An aspartate on a helix of this bacterial MerR family transcriptional regulator sits where the two chains of an antibody Fv meet, with hydrogen bonds reaching it from both. Nonpolar side chains flank it, and an arginine projects from a nearby strand.

Target sequence: MTTKRLEQIMMRLPGLNLPERSEYVAWAQLVELTSIEPAQVAELVDLGWITPARTGASEYLFRLRDVYRIHKLMRLVKDLDISFGGGSIIVDLLERIEELEKEIVELRRLV

Starting Fv: VH: QITLKESGPTLVKPTQTLTLTCTFSGFLGSKSDLAFSWIRQPPGKALEWLASIYADGEKVYNPSLKSRLTVTKDTSKNQVVLTMTNMDPVDTATYYCARLLFGYFSYWGQGTLVTVSS VL: DIQMTQSPSSLSTSVGDRVTITCRASQDIDTSLAWYQQKPGKAPKLLIYDTSTLYSGVASRFSGSGSGTDFTFTISSLQPEDVATYFCQQALSWALTFGQGTKLEIK

Co-folded model of the target and the binder:
């Protein structure tokens, strides 16, 4: 998906809030921001780790949240020399730990 | 390990409605909304795509069979269900569910043979 | 709807030989083409997608090329375990279609 295609989609969505557009990136932007290879993205989608929004038969947008998750994954894979499958589990576990830590802080404030 | 498994009747009489269930497991990210398709293969013949259901819930059907097909997905049960009405002996085939990856089929169930006869 | 035509319908060759199978689309599908391997009594297995990209875990002796309407699938050196039927599939149209298959056997 090119920048030109993204602009065409936004032109066809009259009256829509622009914050929704800012929460997504096109394929080219994802590659630029993360340096991920096409086959690696396909693997993550195939496994269900990320789920791009479909706008046409071969046209996809990626959630900004998933761009940050992919960035973390790419760093872990590089630094630890592990598979994408293994790295994706680690990213999910780290996110769960952060959630639990926030819950503990909130529970302590209620006491 | 990613798995897909088709279940349902193996013998159906003409005019009856076929209901097949695909149960999937092993995908990463719990509660992820996933895309799947149903494909059939008559004995010794080519594969024929029947229907797809996408992550966003959009459904598309083979135009020649659209009036007979319904596909649904229940992510809480990890199931995709195909319903095909007014079965005929020519519909005898192995029915597969498959993981839909950008229009390609990366994982397939083992298939279930459905025979339509009196 | 886009028709996919494979050639040849069957092929018999020797272990170690180069195998070539072709697939023709009835209209321009750009690079939106996959190749599958199917052994008797088994489900198809994805080998190649987007014309030339090997799927994860697929042996490097398999390759694909082409664009537009004419596509080629190649096994560089045939192995005994490669005996199967091979299908192409277009993914440009939402109405997905398959080739009729090419049965590959060893002499």
């Amino acid at each position: 998906m090119t920048t030109k295609r993204l602009e065409q989609i936004m032109m066809r969505l009259p009256g829509l809030n622009l914050p929704e557009r800012s929460e997504y990136v096109a394929w080219a932007q994802l590659v630029e921001l993360t340096s991920i290879e096409p086959a690696q993205v396909a693997e993550l989608v195939d496994l269900g780790w990320i789920t791009p929004a479909r706008t046409g038969a071969s046209e996809y947008l990626f959630r900004l949240r998933d761009v940050y998750r992919i960035h973390k994954l790419m760093r872990l894979v590089k630094d630890l020399d592990i598979s994408f499958g293994g790295g994706s589990i680690i990213v999910d576990l780290l996110e769960r730990i952060e959630e639990l830590e926030k819950e503990i802080v909130e529970l302590r404030r209620l006491v | 390990q990613i798995t897909l498994k088709e279940s349902g009747p193996t013998l159906v009489k003409p005019t009856q409605t076929l209901t097949l269930t695909c149960t999937f497991s092993g995908f990463l990210g719990s509660k992820s909304d996933l895309a799947f398709s149903w494909i059939r293969q008559p004995p010794g013949k080519a594969l024929e795509w029947l229907a797809s259901i996408y992550a966003d819930g959009e459904k598309v059907y083979n135009p020649s069979l659209k009036s007979r097909l319904t596909v649904t997905k229940d992510t809480s049960k990890n199931q995709v269900v195909l319903t095909m009405t007014n079965m005929d002996p020519v519909d005898t085939a192995t029915y597969y569910c498959a993981r839909l990856l950008f229009g390609y089929f990366s994982y397939w169930g083992q298939g279930t043979l459905v025979t339509v006869s009196s | 709807d886009i028709q996919m035509t494979q050639s040849p319908s069957s092929l018999s060759t020797s272990v170690g030989d180069r195998v070539t199978i072709t697939c023709r689309a009835s209209q321009d599908i750009d690079t939106s083409l996959a190749w599958y391997q199917q052994k008797p009594g088994k489900a198809p297995k994805l080998l190649i997608y987007d014309t030339s990209t090997l799927y994860s875990g697929v042996a490097s002796r398999f390759s694909g090329s082409g664009s537009g309407t004419d596509f080629t699938f190649t096994i560089s050196s045939l192995q005994p375990e490669d005996v199967a039927t091979y299908f192409c599939q277009q993914a440009l149209s939402w109405a997905l279609t398959f080739g009729q298959g090419t049965k590959l056997e060893i002499k």

Every structure and every effect on binding described here comes from computation rather than measurement. Antibody residues carry a VH or VL label and are numbered sequentially along each chain; unlabelled residues, including that aspartate (Asp46) and arginine (Arg54), are the target's. Each step is compared with the template, meaning the best design so far.

The first step pairs VH S32R with VL S32N. The VH serine grazes Thr51, while the VL serine has no consistent partner. Predicted affinity falls, so both serines stay. The variant cannot be placed reliably on the target, and the loss cannot be assigned to either change.

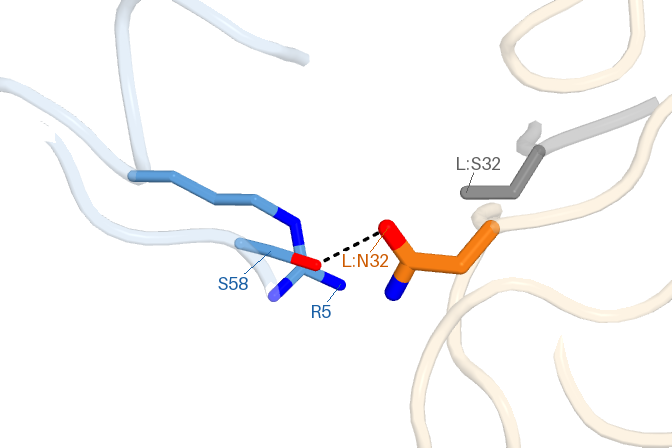
VL S32N near Arg5 and Ser58, with the old side chain in gray, the new one in orange and target residues in blue. Here and below, any dashes link polar atoms that lie close in one sampled model; only those that persist from model to model count as bonds in the text.

Next comes VH L28Q in CDR-H1, where the leucine lies against Leu47 and Trp49 and shares a backbone hydrogen bond with Leu47. The change is predicted to impair binding and is dropped. There is no dependable model of the new contacts, but a polar amide probably suits these greasy neighbours less well than leucine does.

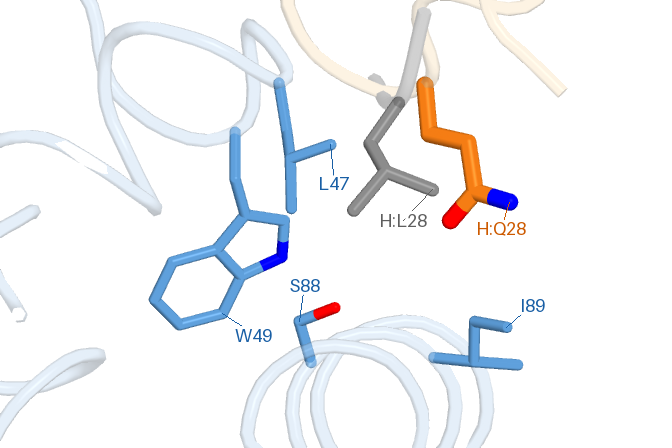
VH L28Q laid onto the template's pose, with Leu47, Trp49, Ser88 and Ile89.

VH Y54E replaces a CDR-H2 tyrosine that rests against Arg54. Predicted affinity rises, and this variant becomes the template. The glutamate forms a salt bridge with Arg54, VH Glu58 gives up its own, and VL Trp94 now leans on the arginine. The salt bridge has thus moved, and the gain may reflect a better-placed negative charge together with the added packing.

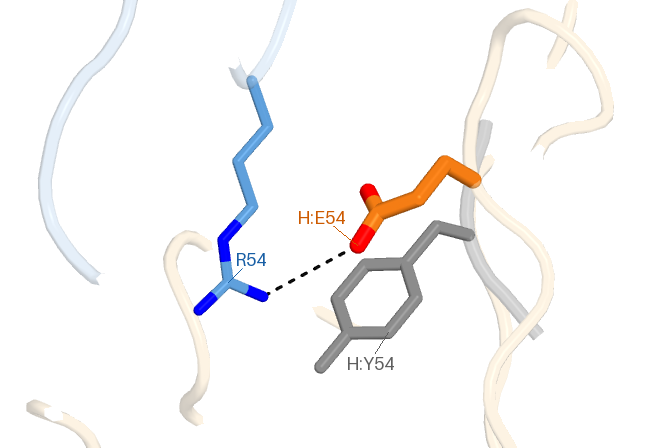
VH Y54E beside the target's Arg54.

At the end of CDR-H3, VH Y107L alters a tyrosine lying against Asp46. Predicted affinity falls sharply, and the tyrosine is kept. No trustworthy pose emerges, though a branched leucine plausibly cannot cover the aspartate as a broad, flat ring does.

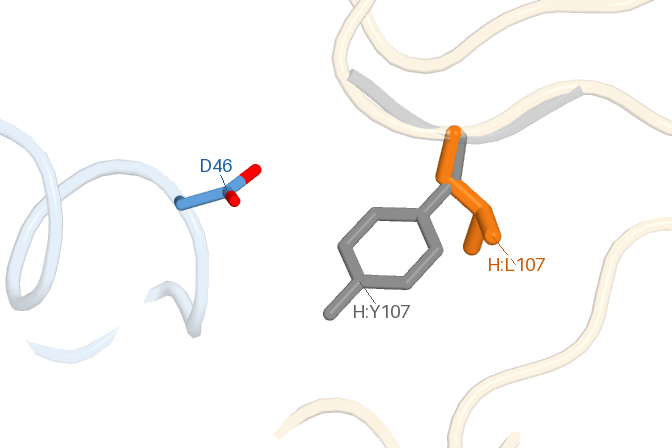
VH Y107L superimposed on the template's pose, next to Asp46.

VH F102W changes the CDR-H3 phenylalanine that nestles among Ala42, Val45, Pro52 and Tyr60. This is predicted to impair binding severely, so the template stands. The variant's placement is uncertain. A reasonable inference is that this hydrophobic hollow accommodates a phenyl ring but not the larger indole.

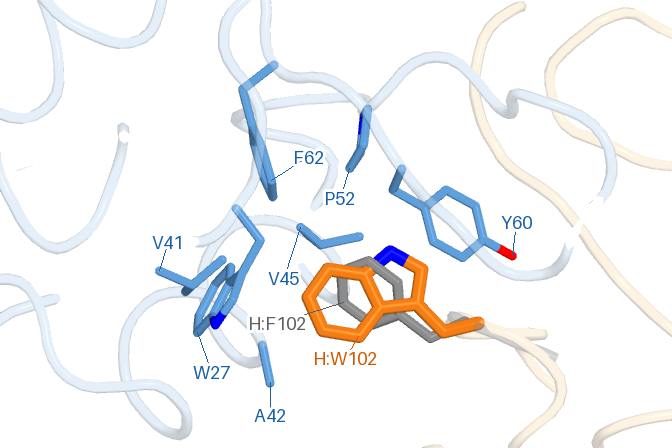
VH F102W amid Trp27, Val41, Ala42, Val45, Pro52, Tyr60 and Phe62.

The following step combines VH G103W and VL L92S. The glycine just brushes Tyr60, and the leucine makes glancing contact with Arg54, Ala57 and Ser58. There is a large fall in predicted affinity, and the pair is set aside. Crowding from a tryptophan where there was no side chain is plausible, but the pose is unresolved and this step does not separate the changes.

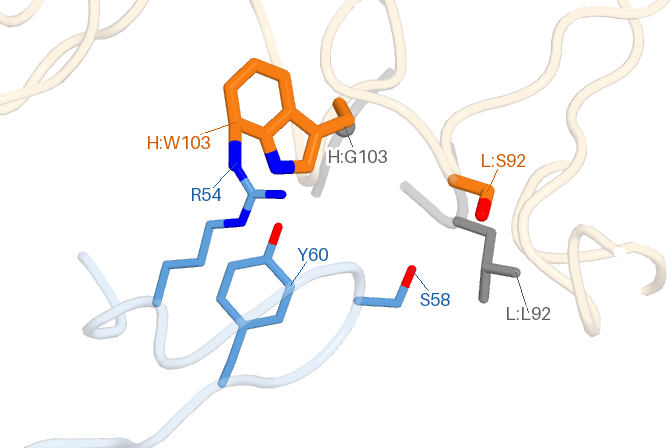
VL L92S and VH G103W with Arg54, Ser58 and Tyr60.

VH R99G comes together with VL S93K. The CDR-H3 arginine hydrogen-bonds to the backbone of Val45 and Asp46 and presses against the latter; the serine only skims Arg54. Together they are predicted to impair binding greatly, and neither is retained. With no reliable structure, the explanation is tentative: glycine cannot supply the arginine's side-chain hydrogen bonds, and lysine may bring a repelling charge near Arg54.

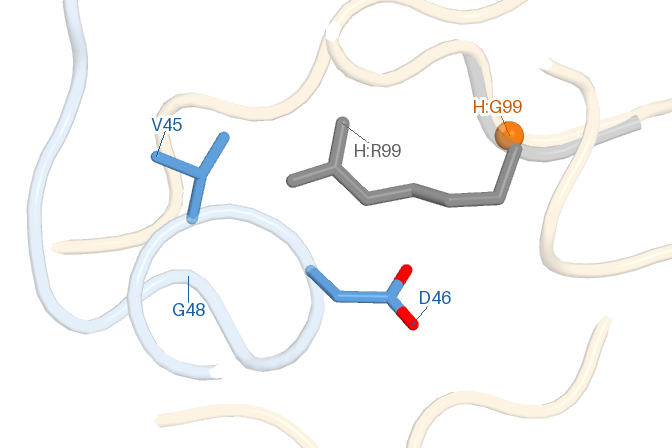
VH R99G overlaid on the template's pose, with Val45, Asp46 and Gly48.

VL Y49F removes the hydroxyl from a framework tyrosine that sits against Ala42. Predicted affinity rises substantially, making this the new template. The ring keeps its Ala42 contact, while VL Thr53 gains packing against Ala39 and VH Glu54 against Arg54. Losing the hydroxyl probably lets this part of VL settle more snugly on the helix, whose small alanines invite a close, nonpolar approach.

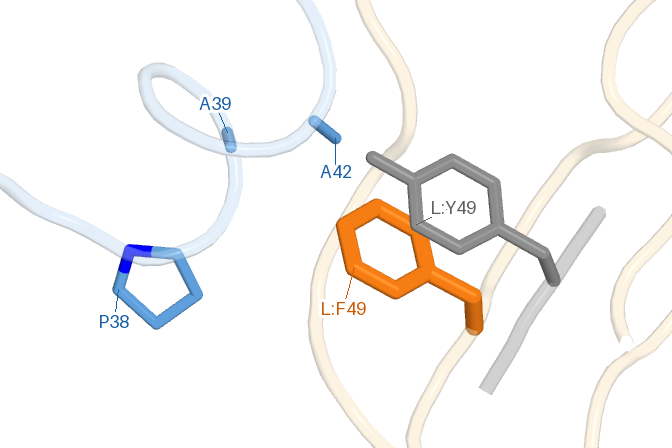
VL Y49F facing Pro38, Ala39 and Ala42.

In CDR-L3, VL W94D exchanges a tryptophan that now spans Arg54, Gly56 and Ala57. Predicted affinity is essentially unchanged, and the template keeps the tryptophan. The aspartate makes a salt bridge with Arg54, which seems roughly to repay the lost ring contacts.

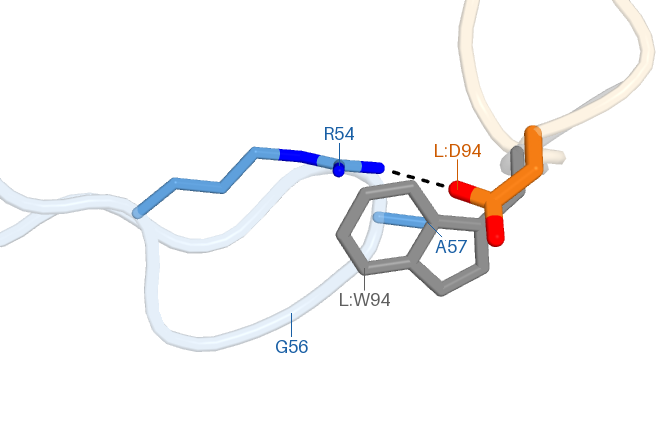
VL W94D alongside Arg54, Gly56 and Ala57.

VH G29Q adds a side chain to a CDR-H1 glycine whose backbone hydrogen-bonds to that of Gly48. Binding is predicted to stay about the same, so the change is not adopted. In place of that bond, the glutamine makes faint contacts with Leu47, Gly48, Trp49 and Arg69. This edge of the interface appears to tolerate either arrangement.

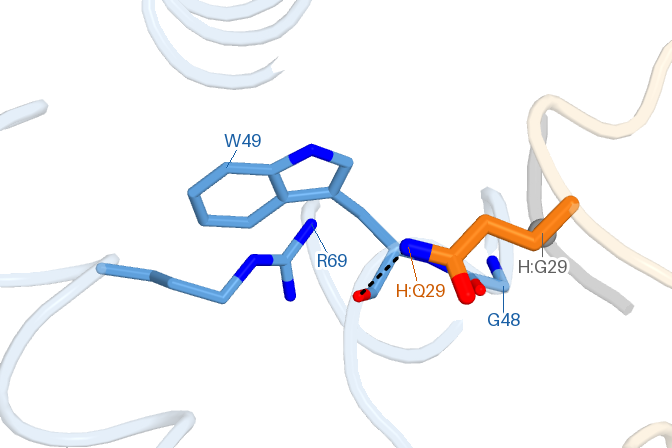
VH G29Q near Gly48, Trp49 and Arg69.

VL A91Y and VL L92Y put tyrosines at adjacent CDR-L3 positions, both of which lightly touch Ala57 and Ser58. Predicted affinity falls steeply, and the template is left alone. No convincing bound arrangement is found. The rings may be too bulky for the space beside this target loop, although either one could be responsible.

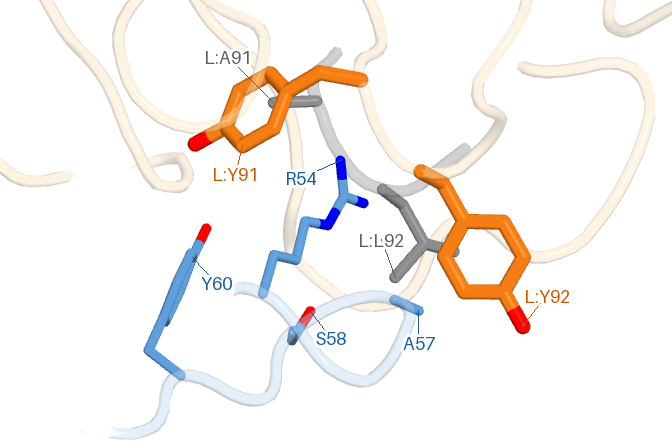
VL A91Y and VL L92Y with Arg54, Ala57, Ser58 and Tyr60.

Another step joins VH L101I to VL L92S. The VH leucine lies across Ala42, Val45 and Asp46, while the VL leucine scarcely reaches Ala57 and Ser58. The pair is predicted to improve binding, and both changes enter the template. Each new residue keeps the same partners, and VL Phe49 now also meets Ala39. Isoleucine's branching may fit the helix better, but the credit cannot be divided. Since VL L92S is acceptable here, VH G103W looks the likelier cause of their earlier joint loss.

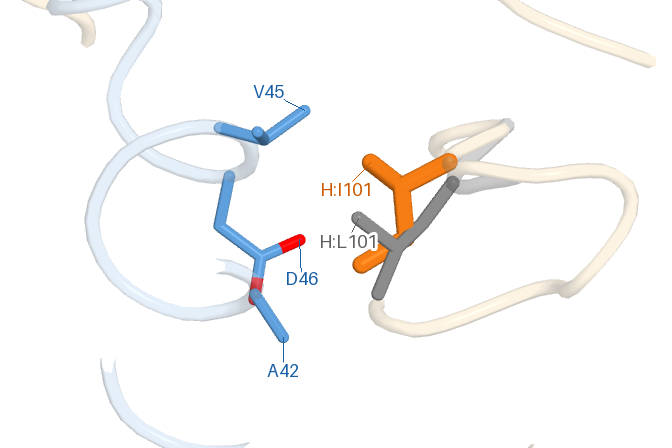
VH L101I against Ala42, Val45 and Asp46.

VH L28W is tried with VL S93T. In the template, the leucine contacts Leu47 through both packing and a backbone hydrogen bond, and the serine grazes Arg54 and Ala57. Predicted affinity holds about level, and neither change is carried forward. The tryptophan preserves the Leu47 interactions and extends to Trp49, Gly85 and Ser88, the threonine behaves like the serine, and VL Phe49 loses touch with Ala39. Taken with the glutamine result, this suggests that VH position 28 prefers a hydrophobic side chain, with no evident reward for extra size.

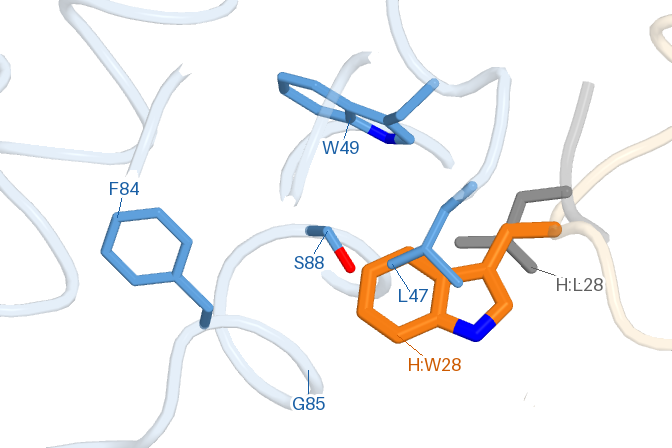
VH L28W among Leu47, Trp49, Phe84, Gly85 and Ser88.

VL S32G removes a CDR-L1 side chain that is in marginal contact with Ser58. The predicted effect on binding is negligible, and the serine remains. Glycine has no lasting contact with the target, which suggests that the serine contributes little.

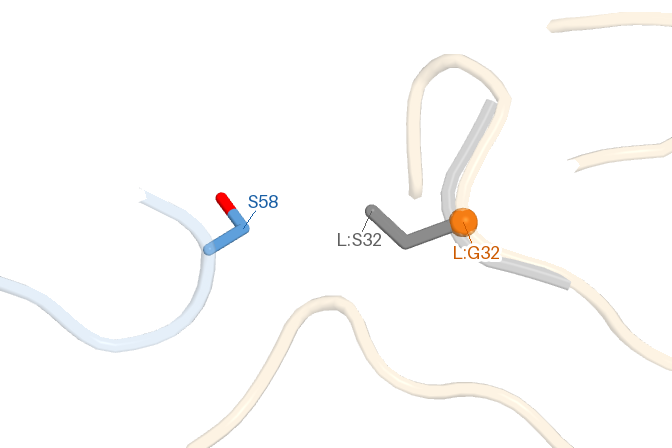
VL S32G beside Ser58.

VL F49Y returns the hydroxyl to the framework ring, which currently rests on Ala39 and Ala42. Predicted affinity falls, so phenylalanine stays. The tyrosine keeps the Ala42 contact and hydrogen-bonds to the backbone of Pro38, but it no longer covers Ala39, and VL Thr53 loses its packing against Pro38 and Ala39. The new hydrogen bond apparently fails to pay for the close fit it displaces, in agreement with the opposite change earlier.

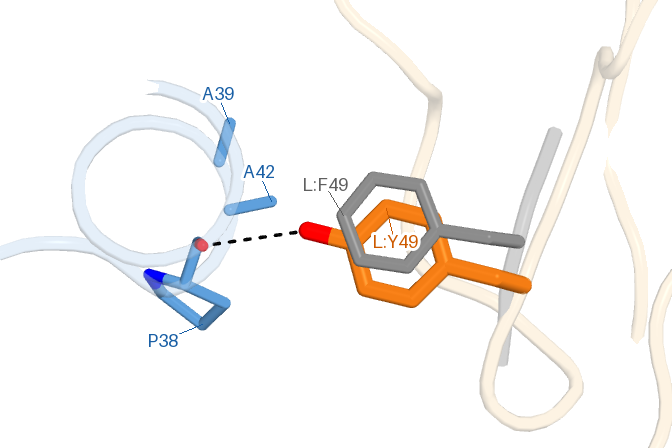
VL F49Y with Pro38, Ala39 and Ala42.

The best design overall carries VH Y54E, VH L101I, VL Y49F and VL L92S. Its interface is modelled with confidence, and it is predicted to bind far better than the starting Fv.

Final Fv: VH: QITLKESGPTLVKPTQTLTLTCTFSGFLGSKSDLAFSWIRQPPGKALEWLASIEADGEKVYNPSLKSRLTVTKDTSKNQVVLTMTNMDPVDTATYYCARLIFGYFSYWGQGTLVTVSS VL: DIQMTQSPSSLSTSVGDRVTITCRASQDIDTSLAWYQQKPGKAPKLLIFDTSTLYSGVASRFSGSGSGTDFTFTISSLQPEDVATYFCQQASSWALTFGQGTKLEIK

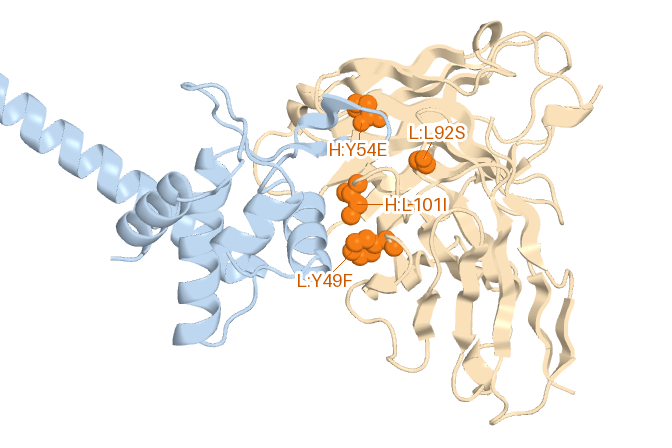
The whole final complex, with the target in pale blue, the Fv in pale orange and the side chains that differ from the start as orange spheres.

For this target, the predictions favor a binder that surrounds Asp46 and covers the nonpolar surface beside it. Hydroxyls on VH Ser106 and VL Tyr55 hydrogen-bond to the aspartate, the ring of VH Tyr107 lies against it, and VH Arg99 holds the backbone there and at Val45. Hydrophobic side chains of fitting size take up the surroundings: VH Ile101 along the helix, VH Phe102 in the hollow lined by Val41, Val45, Pro52, Tyr60 and Phe62, and VH Ile2, VH Phe27 and VH Leu28 around Leu47. Near Ala39 and Ala42, phenylalanine is preferred to tyrosine at VL position 49, with VL Thr53 packed alongside. Arg54 is best served by glutamate at VH position 54, with either tryptophan or aspartate at VL position 94.

The predictions argue against enlarging VH Phe102, trading the ring of VH Tyr107 for leucine, or putting a polar amide at VH position 28. Removing VH Arg99 and adding bulk at VH position 103 or VL positions 91 and 92 also look risky, though that evidence comes only from paired changes.